# Side-chain changes in a minibinder against ribosomal protein uL30

The target is large ribosomal subunit protein uL30: MADDKKVVKKAAAKKPAAKKATSKKNTVSVTLVKSFHGRLPTHRATITGLGLKRINHTVVLEDTPEVRGMINKVSYLLKVEG

The starting design is an 81-residue minibinder: SMREELIRRFLEKRDEVLNLIRRKAGKLSKKLFYFYMGQVREIAEVFFEEIGEAKSDKEKKEAFNNAKEELKELKEIVEQQ

The two are predicted to dock like this:
Amino acid sequence: MADDKKVVKKAAAKKPAAKKATSKKNTVSVTLVKSFHGRLPTHRATITGLGLKRINHTVVLEDTPEVRGMINKVSYLLKVEG
Amino acid sequence: SMREELIRRFLEKRDEVLNLIRRKAGKLSKKLFYFYMGQVREIAEVFFEEIGEAKSDKEKKEAFNNAKEELKELKEIVEQQ
Repeated sequence: MADDKKVVKKAAAKKPAAKKATSKKNTVSVTLVKSFHGRLPTHRATITGLGLKRINHTVVLEDTPEVRGMINKVSYLLKVEG
Repeated sequence: SMREELIRRFLEKRDEVLNLIRRKAGKLSKKLFYFYMGQVREIAEVFFEEIGEAKSDKEKKEAFNNAKEELKELKEIVEQQ
């Protein structure tokens, strides 16, 4: 039984990318570009609810009416792409 | 070291904001005064956590630059009170 090399080659050739073809068509990218410190507590809560915890970091969110409402509330702190 | 120098610079900037809040104490409501003091404390806590965990000079500088920007923006908000 000396077929290990061929099995490895076949497995490598057959495996790729099919699982990596997942795309998120209905998404929006949001970056926190201004600090939330010292601003209205409800705006800070909205930023936290979007999953943003650090200035200059980006999250990718599902583009839903709920998410867009949150983005609009604090848009002055954000850079929105998508 | 770079970590020690960046901590020194951060503390200087933090103290600038603390002193501003204290100078404004007569104009601020008690609730707002403690709110701003707490905001400075939160910025410092995150900074010390990040600078302590940073492994590269890039990460150390990033932690400092982000905390510095947060202090600057908070200072501007307090100045407008």

The site comprises a target loop from K34 to R39, the nearby helical residues P41 and R44, and a second loop, K53 to I55, which leads into a strand at N56 and H57. Basic side chains are plentiful here. The binder addresses the site with its second helix, including positions 35 to 50, and its third, including positions 66 to 77.

All structures and changes in binding described here come from computational prediction, with no laboratory measurement. Each round mutates the baseline, meaning the best design so far, and is compared with it. Mutations are always in the binder.

## Contacts around target H37, G38 and R39

In round 1, Q39D is likely to be neutral for binding relative to the baseline. The binder's Q39, on helix 2, lies against target H37 and G38 and hydrogen-bonds to the G38 backbone. Aspartate keeps that bond and the H37 contact, and adds a hydrogen bond to H37 and a salt bridge to target R44. These additions, with small shifts elsewhere, bring no net gain, perhaps because burying a charge has its own cost. Q39 stays.

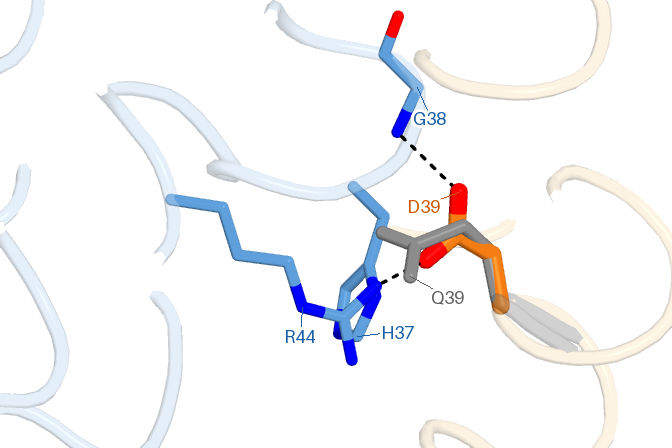
Q39D beside target H37, G38 and R44, with the old binder laid onto the new pose; in the close-ups, old side chains are gray, new ones orange and target residues blue. Throughout, dashed lines are the polar contacts of just the one model drawn; the text counts only contacts that most of the models share.

Round 2 tests I77V, and predicted binding deteriorates sharply. I77, on helix 3, rests against target G38 and R39, whereas the valine variant cannot be placed reliably on the target. Glycine leaves the backbone exposed to close approach, and valine, one carbon shorter than isoleucine, may fail to cover it. I77 is retained.

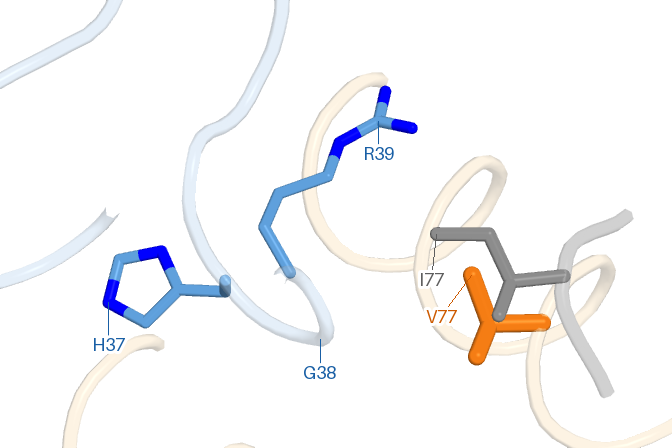
I77V with target H37, G38 and R39.

Consider E73P with I77L, which in round 3 greatly worsens predicted binding. The binder's E73 touches target K34 and S35, hydrogen-bonds to the S35 backbone and pairs with R39. Proline cannot supply these polar contacts and tends to distort a helix, while leucine reshapes the surface offered to target G38. No dependable complex emerges, the two effects cannot be separated, and the pair is dropped.

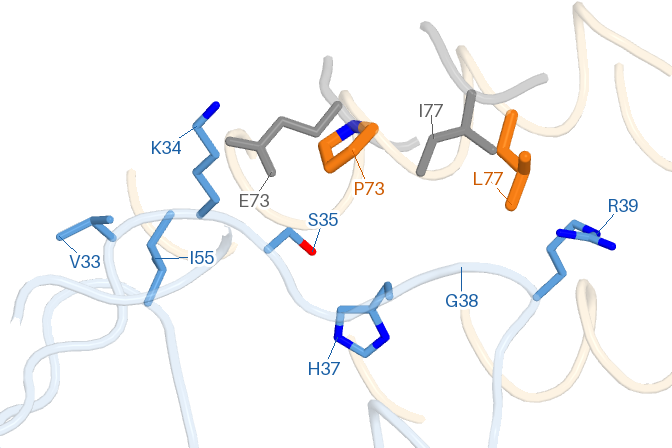
E73P and I77L near target K34, S35, G38 and R39.

In round 4, I43V with E50R is likely to be highly detrimental, and the binder's placement becomes uncertain. On helix 2, I43 leans on target H37, and E50 forms a salt bridge with target R54. Valine shortens the first side chain, and arginine reverses the charge of the second. Repulsion is a plausible cause, although either mutation could contribute. Neither is kept.

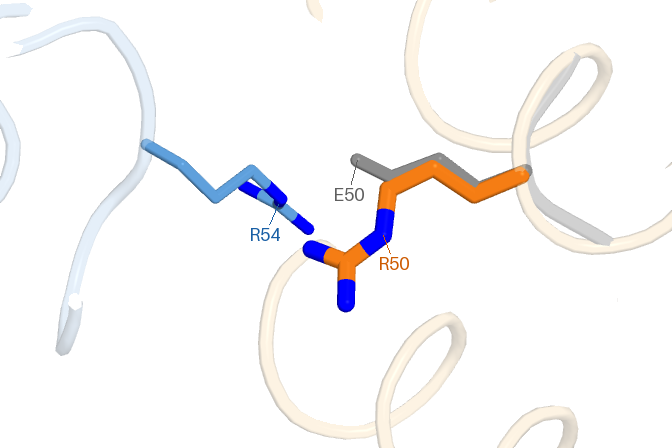
E50R beside target R54, with the variant laid onto the earlier design's pose.

Round 5 introduces Q39Y, and modelled binding falls far below the baseline, with no trustworthy pose. Glutamine and aspartate can both hydrogen-bond to the target's G38 backbone from this position. A large, rigid ring probably cannot fit the same space while making that bond, so Q39 remains.

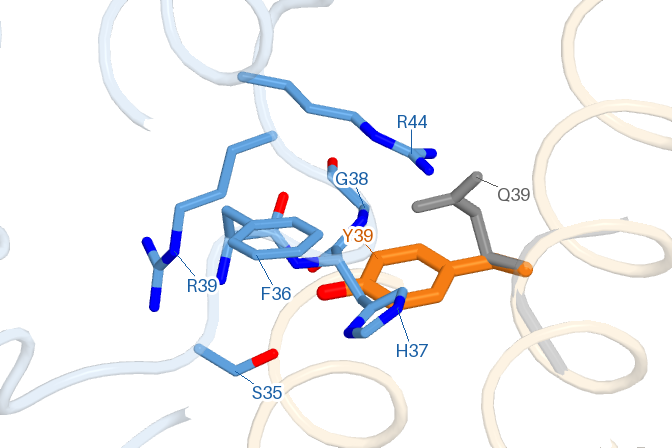
Q39Y among target H37, G38, R39 and R44, with the variant laid onto the earlier design's pose.

Consider Y36F with E73Q, which in round 6 improves predicted binding. The binder's Y36 lies against target G38, which phenylalanine only grazes. Q73 keeps the contact and backbone hydrogen bond with target S35 but gives up K34 and the R39 salt bridge. Elsewhere, binder F35 reaches target R44 as binder E42 loses its bridge to it, and binder E70 gains a hydrogen bond to the target's I55 backbone. The charge at position 73 thus appears dispensable, although neither mutation can be credited alone. Both enter the baseline.

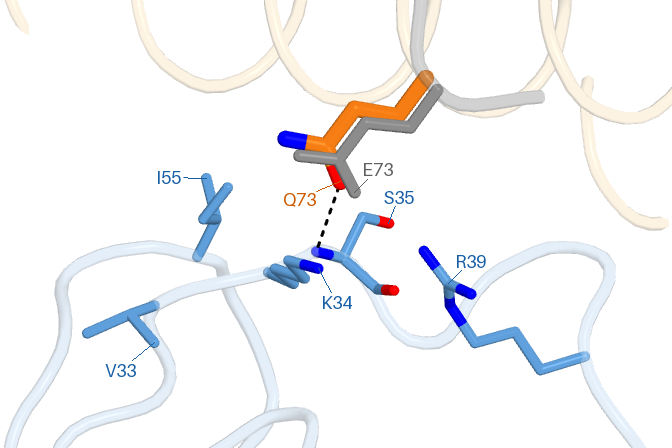
E73Q with target K34, S35, R39 and I55.

## The surroundings of target R54

In round 7, F47Y is likely to be beneficial for binding. Both rings, on helix 2, only brush target R54, so the contacts do not explain the gain. The added hydroxyl may suit the polar edge of the interface. Y47 is carried forward.

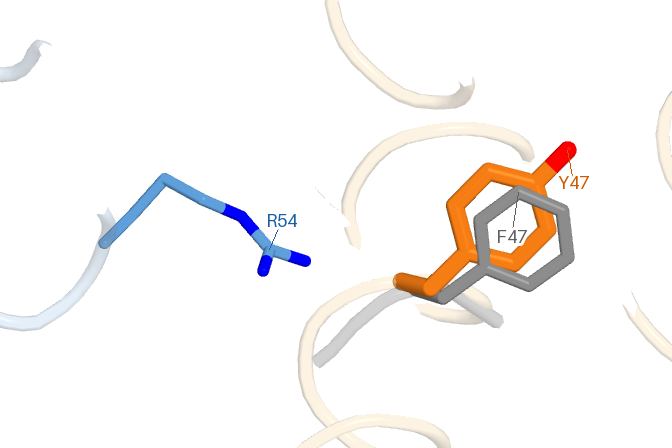
F47Y beside target R54.

Round 8 combines E42L and N66L, and predicted binding deteriorates severely, leaving the complex ill-defined. The binder's E42 has only marginal contact with target H37, whereas N66 sits against target R54 and I55 and hydrogen-bonds to N56. A leucine side chain cannot make that bond, which may matter, but E42L is not excluded as a cause. Both are discarded.

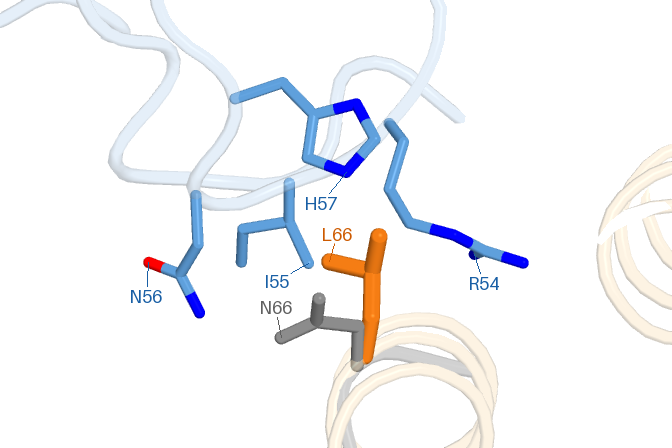
N66L near target R54, I55, N56 and H57, with the variant laid onto the earlier design's pose.

Consider E50N with E70D, which in round 9 is predicted to weaken binding greatly. The two glutamates, one on each helix, both form salt bridges with target R54, and E70 also contacts target S35 and I55. Asparagine removes one charge, while aspartate keeps the other on a shorter arm. Together they may leave R54 poorly held, and no convincing pose is found. The baseline is unchanged.

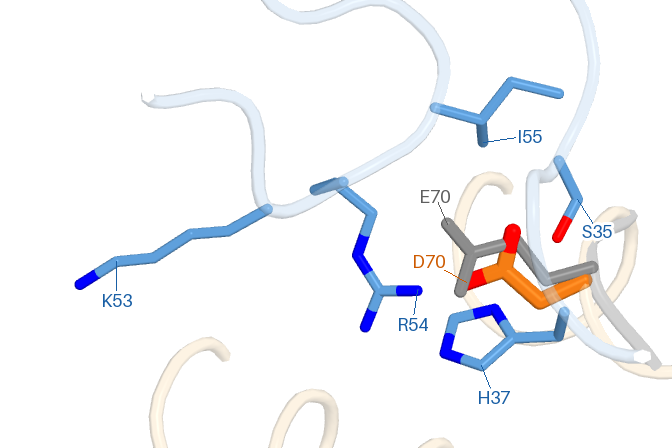
E70D near target S35, R54 and I55, with the variant laid onto the earlier design's pose.

## The flanks of both target loops

In round 10, A67V with I77L is likely to be strongly detrimental, and the docking is unreliable. The binder's A67 only skims target R54, but valine adds bulk and is less favorable in a helix. Leucine again alters the fit to target G38 and R39. Both variants containing I77L fare badly, which casts suspicion on it without isolating it. The pair is set aside.

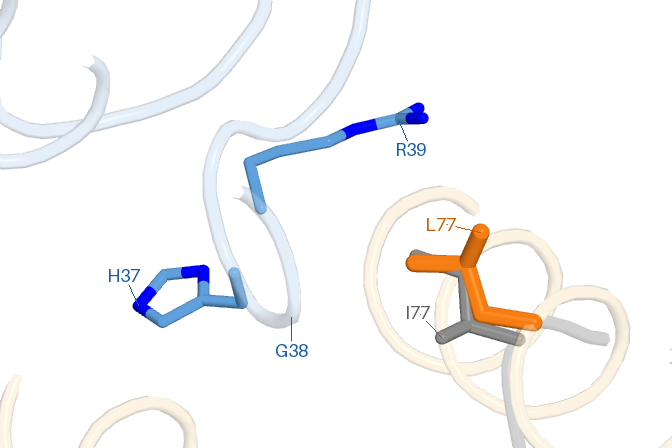
I77L with target H37, G38 and R39.

Round 11 tests L74W, and computed binding drops steeply, with no well-defined complex. L74, on helix 3, makes only glancing contact with target H37 and G38. Light contact need not mean spare room, and the indole may crowd the target loop or the binder's own helices. L74 stays.

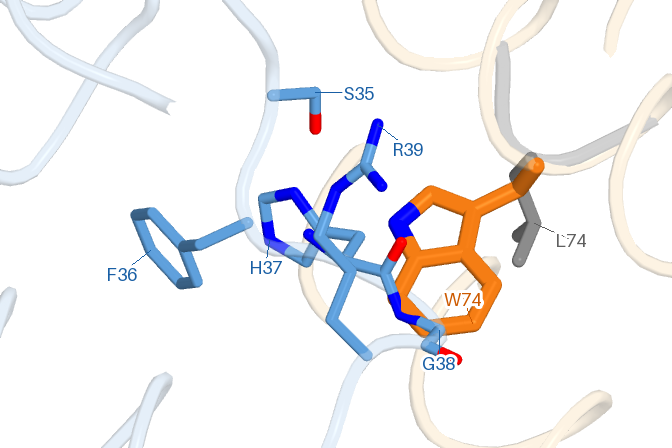
L74W near target S35 to R39, with the variant laid onto the earlier design's pose.

Consider F35E, which in round 12 strengthens predicted binding. The binder's F35 lies against target G38 and R44, whereas glutamate only just reaches target P41 and R44. Binder Q39 shifts its side-chain packing from G38 to R44, the backbone of binder I43 gains a hydrogen bond to target R54, and binder E49 pairs with target K53. E35 forms no salt bridge itself, so the benefit may come from a slightly different seating of helix 2 and from added negative charge near a basic surface. E35 joins the baseline.

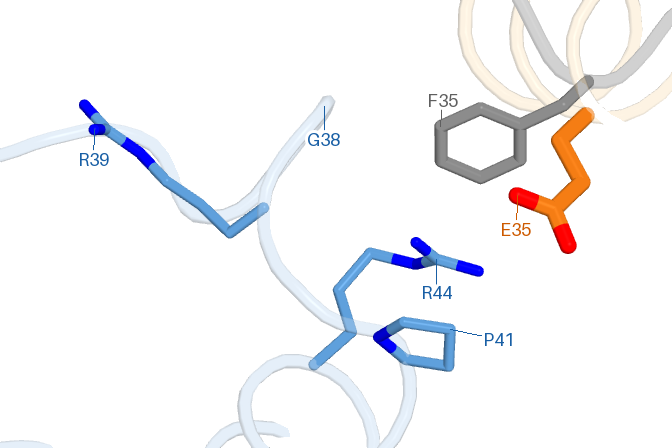
F35E with target G38, R39, P41 and R44.

## Side chains facing target H37 and R54

In round 13, I43K with Y47W is likely to be very harmful to binding, and no reliable pose is obtained. Lysine replaces the nonpolar contact with target H37 and brings a positive charge near target R54. Tryptophan enlarges a ring at the fringe of that same arginine. Repulsion or crowding could be responsible, and neither mutation is adopted.

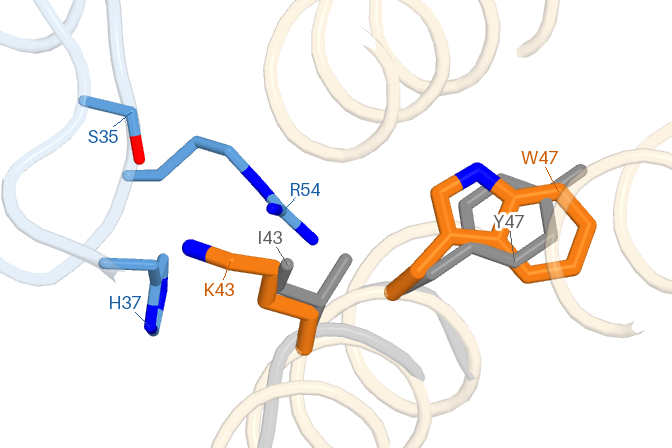
I43K and Y47W near target S35, H37 and R54, with the variant laid onto the earlier design's pose.

Round 14 pairs A67S with E70M, and predicted binding worsens drastically, leaving the binder's position unresolved. E70 now touches target S35, H37, R54 and I55, linking the two loops. Methionine can make neither its salt bridge to R54 nor its hydrogen bond to the I55 backbone. That loss seems more serious than adding a hydroxyl at the lightly engaged position 67, though the round cannot distinguish them. Both are rejected.

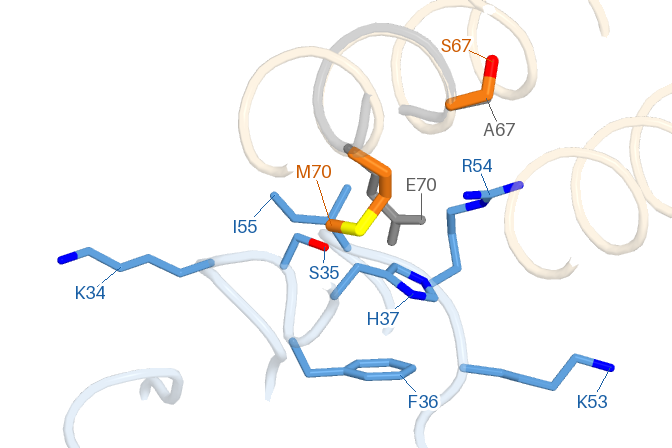
E70M and A67S near target S35, H37, R54 and I55, with the variant laid onto the earlier design's pose.

Consider E50Q, which in round 15 greatly reduces predicted binding. Glutamine nearly matches glutamate in size and shape but cannot form the salt bridge to target R54, and the complex is no longer modelled with confidence. This single change points to the charge itself as important. E50 is kept.

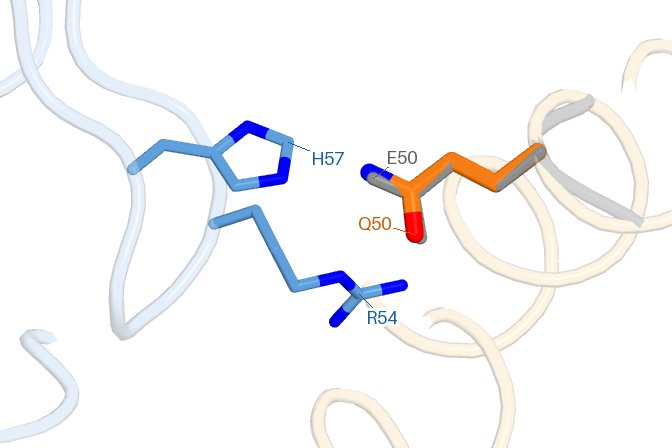
E50Q near target R54 and H57, with the variant laid onto the earlier design's pose.

In round 16, E70Q is likely to be markedly detrimental. Glutamine retains only the contact with target S35, losing H37, the R54 salt bridge and the bond to the I55 backbone. The hydrogen bond from binder I43 to target R54 also disappears. The carboxylate seems to organize this region and, given the earlier variant containing aspartate, may need glutamate's full reach. E70 remains.

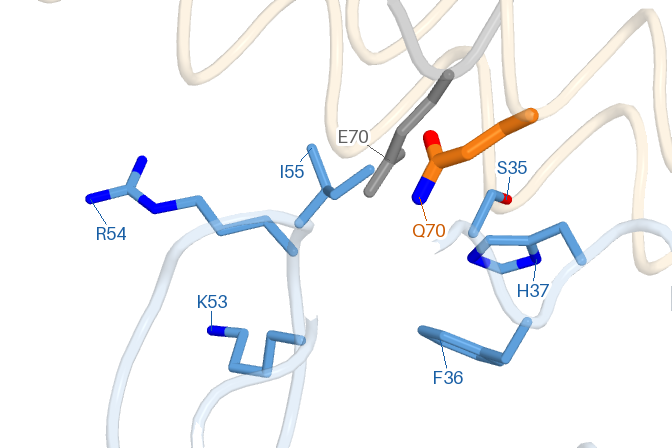
E70Q with target S35, H37, R54 and I55.

Round 17 tests E50L, and modelled binding again deteriorates heavily, with no credible pose. Leucine could in principle lie along the aliphatic part of target R54, but it cannot pair with the charged tip. Every replacement tried at position 50 removes the negative charge, the likeliest common explanation. The baseline keeps E50.

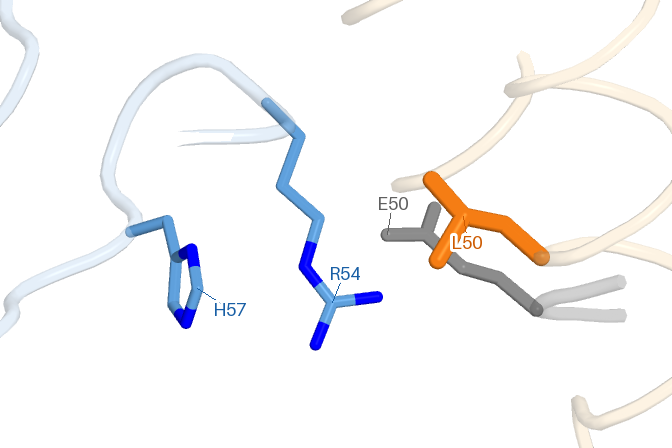
E50L near target R54 and H57, with the variant laid onto the earlier design's pose.

## Helix 3 over target G38

Consider I77G, which in round 18 leaves predicted binding far weaker. Glycine scarcely meets target G38 and loses R39. New contacts appear, joining binder E35 to target R44, binder Q73 to target R39 and binder L74 to target H37. However, binder I43 and V46 lose their hold on target R54, and binder E49 parts from target K53. As with valine, removing bulk here seems to unsettle the wider interface, and glycine may also loosen the helix. I77 is retained.

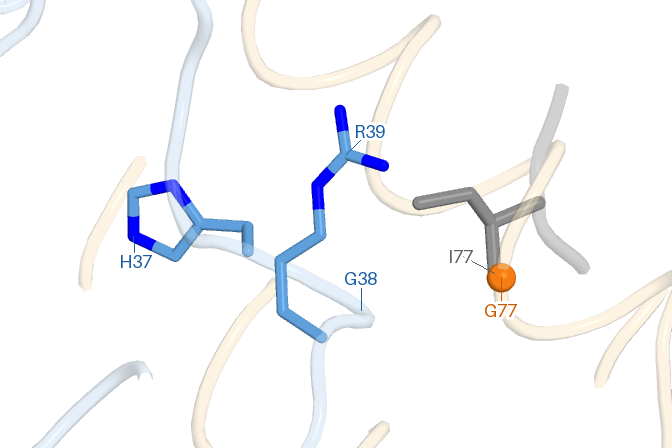
I77G with target H37, G38 and R39.

## What the target wants from a binder

The best design overall is that of round 12, carrying F35E, Y36F, F47Y and E73Q. Its interface is modelled with confidence, and it is predicted to bind far better than the starting design.

Its sequence is: SMREELIRRFLEKRDEVLNLIRRKAGKLSKKLFYEFMGQVREIAEVYFEEIGEAKSDKEKKEAFNNAKEELKQLKEIVEQQ

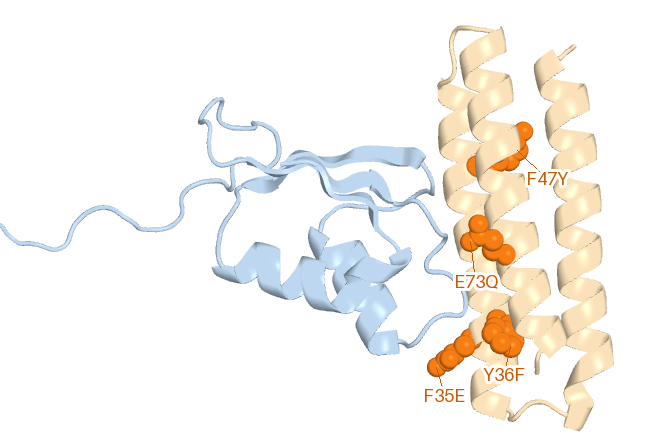
The final complex, with the target pale blue, the binder pale orange and the side chains that differ from the start shown as orange spheres.

The predictions favor a binder that holds target R54 with glutamates at positions 50 and 70, where even glutamine is a poor substitute. Around this center, binder V46 lies against R54, E49 pairs with target K53, and N66 hydrogen-bonds to target N56, although none of these is tested alone.

Over the other target loop, they favor isoleucine at binder position 77 to cover G38 and R39, and modestly sized polar residues at 39 and 73 to bond with the target backbone. Glutamine and aspartate serve about equally at 39. Binder I43 supplies nonpolar contact with target H37, though it is varied only in combination. At the margins, glutamate at 35 and tyrosine at 47 are preferred to phenylalanine.

The predictions argue against neutralizing either glutamate at target R54, shrinking position 77, or placing large aromatic rings at 39 or 74. With less certainty, because the evidence comes from paired mutations, they also disfavor positive charge at 43 or 50, proline at 73 and leucine at 66 or 77.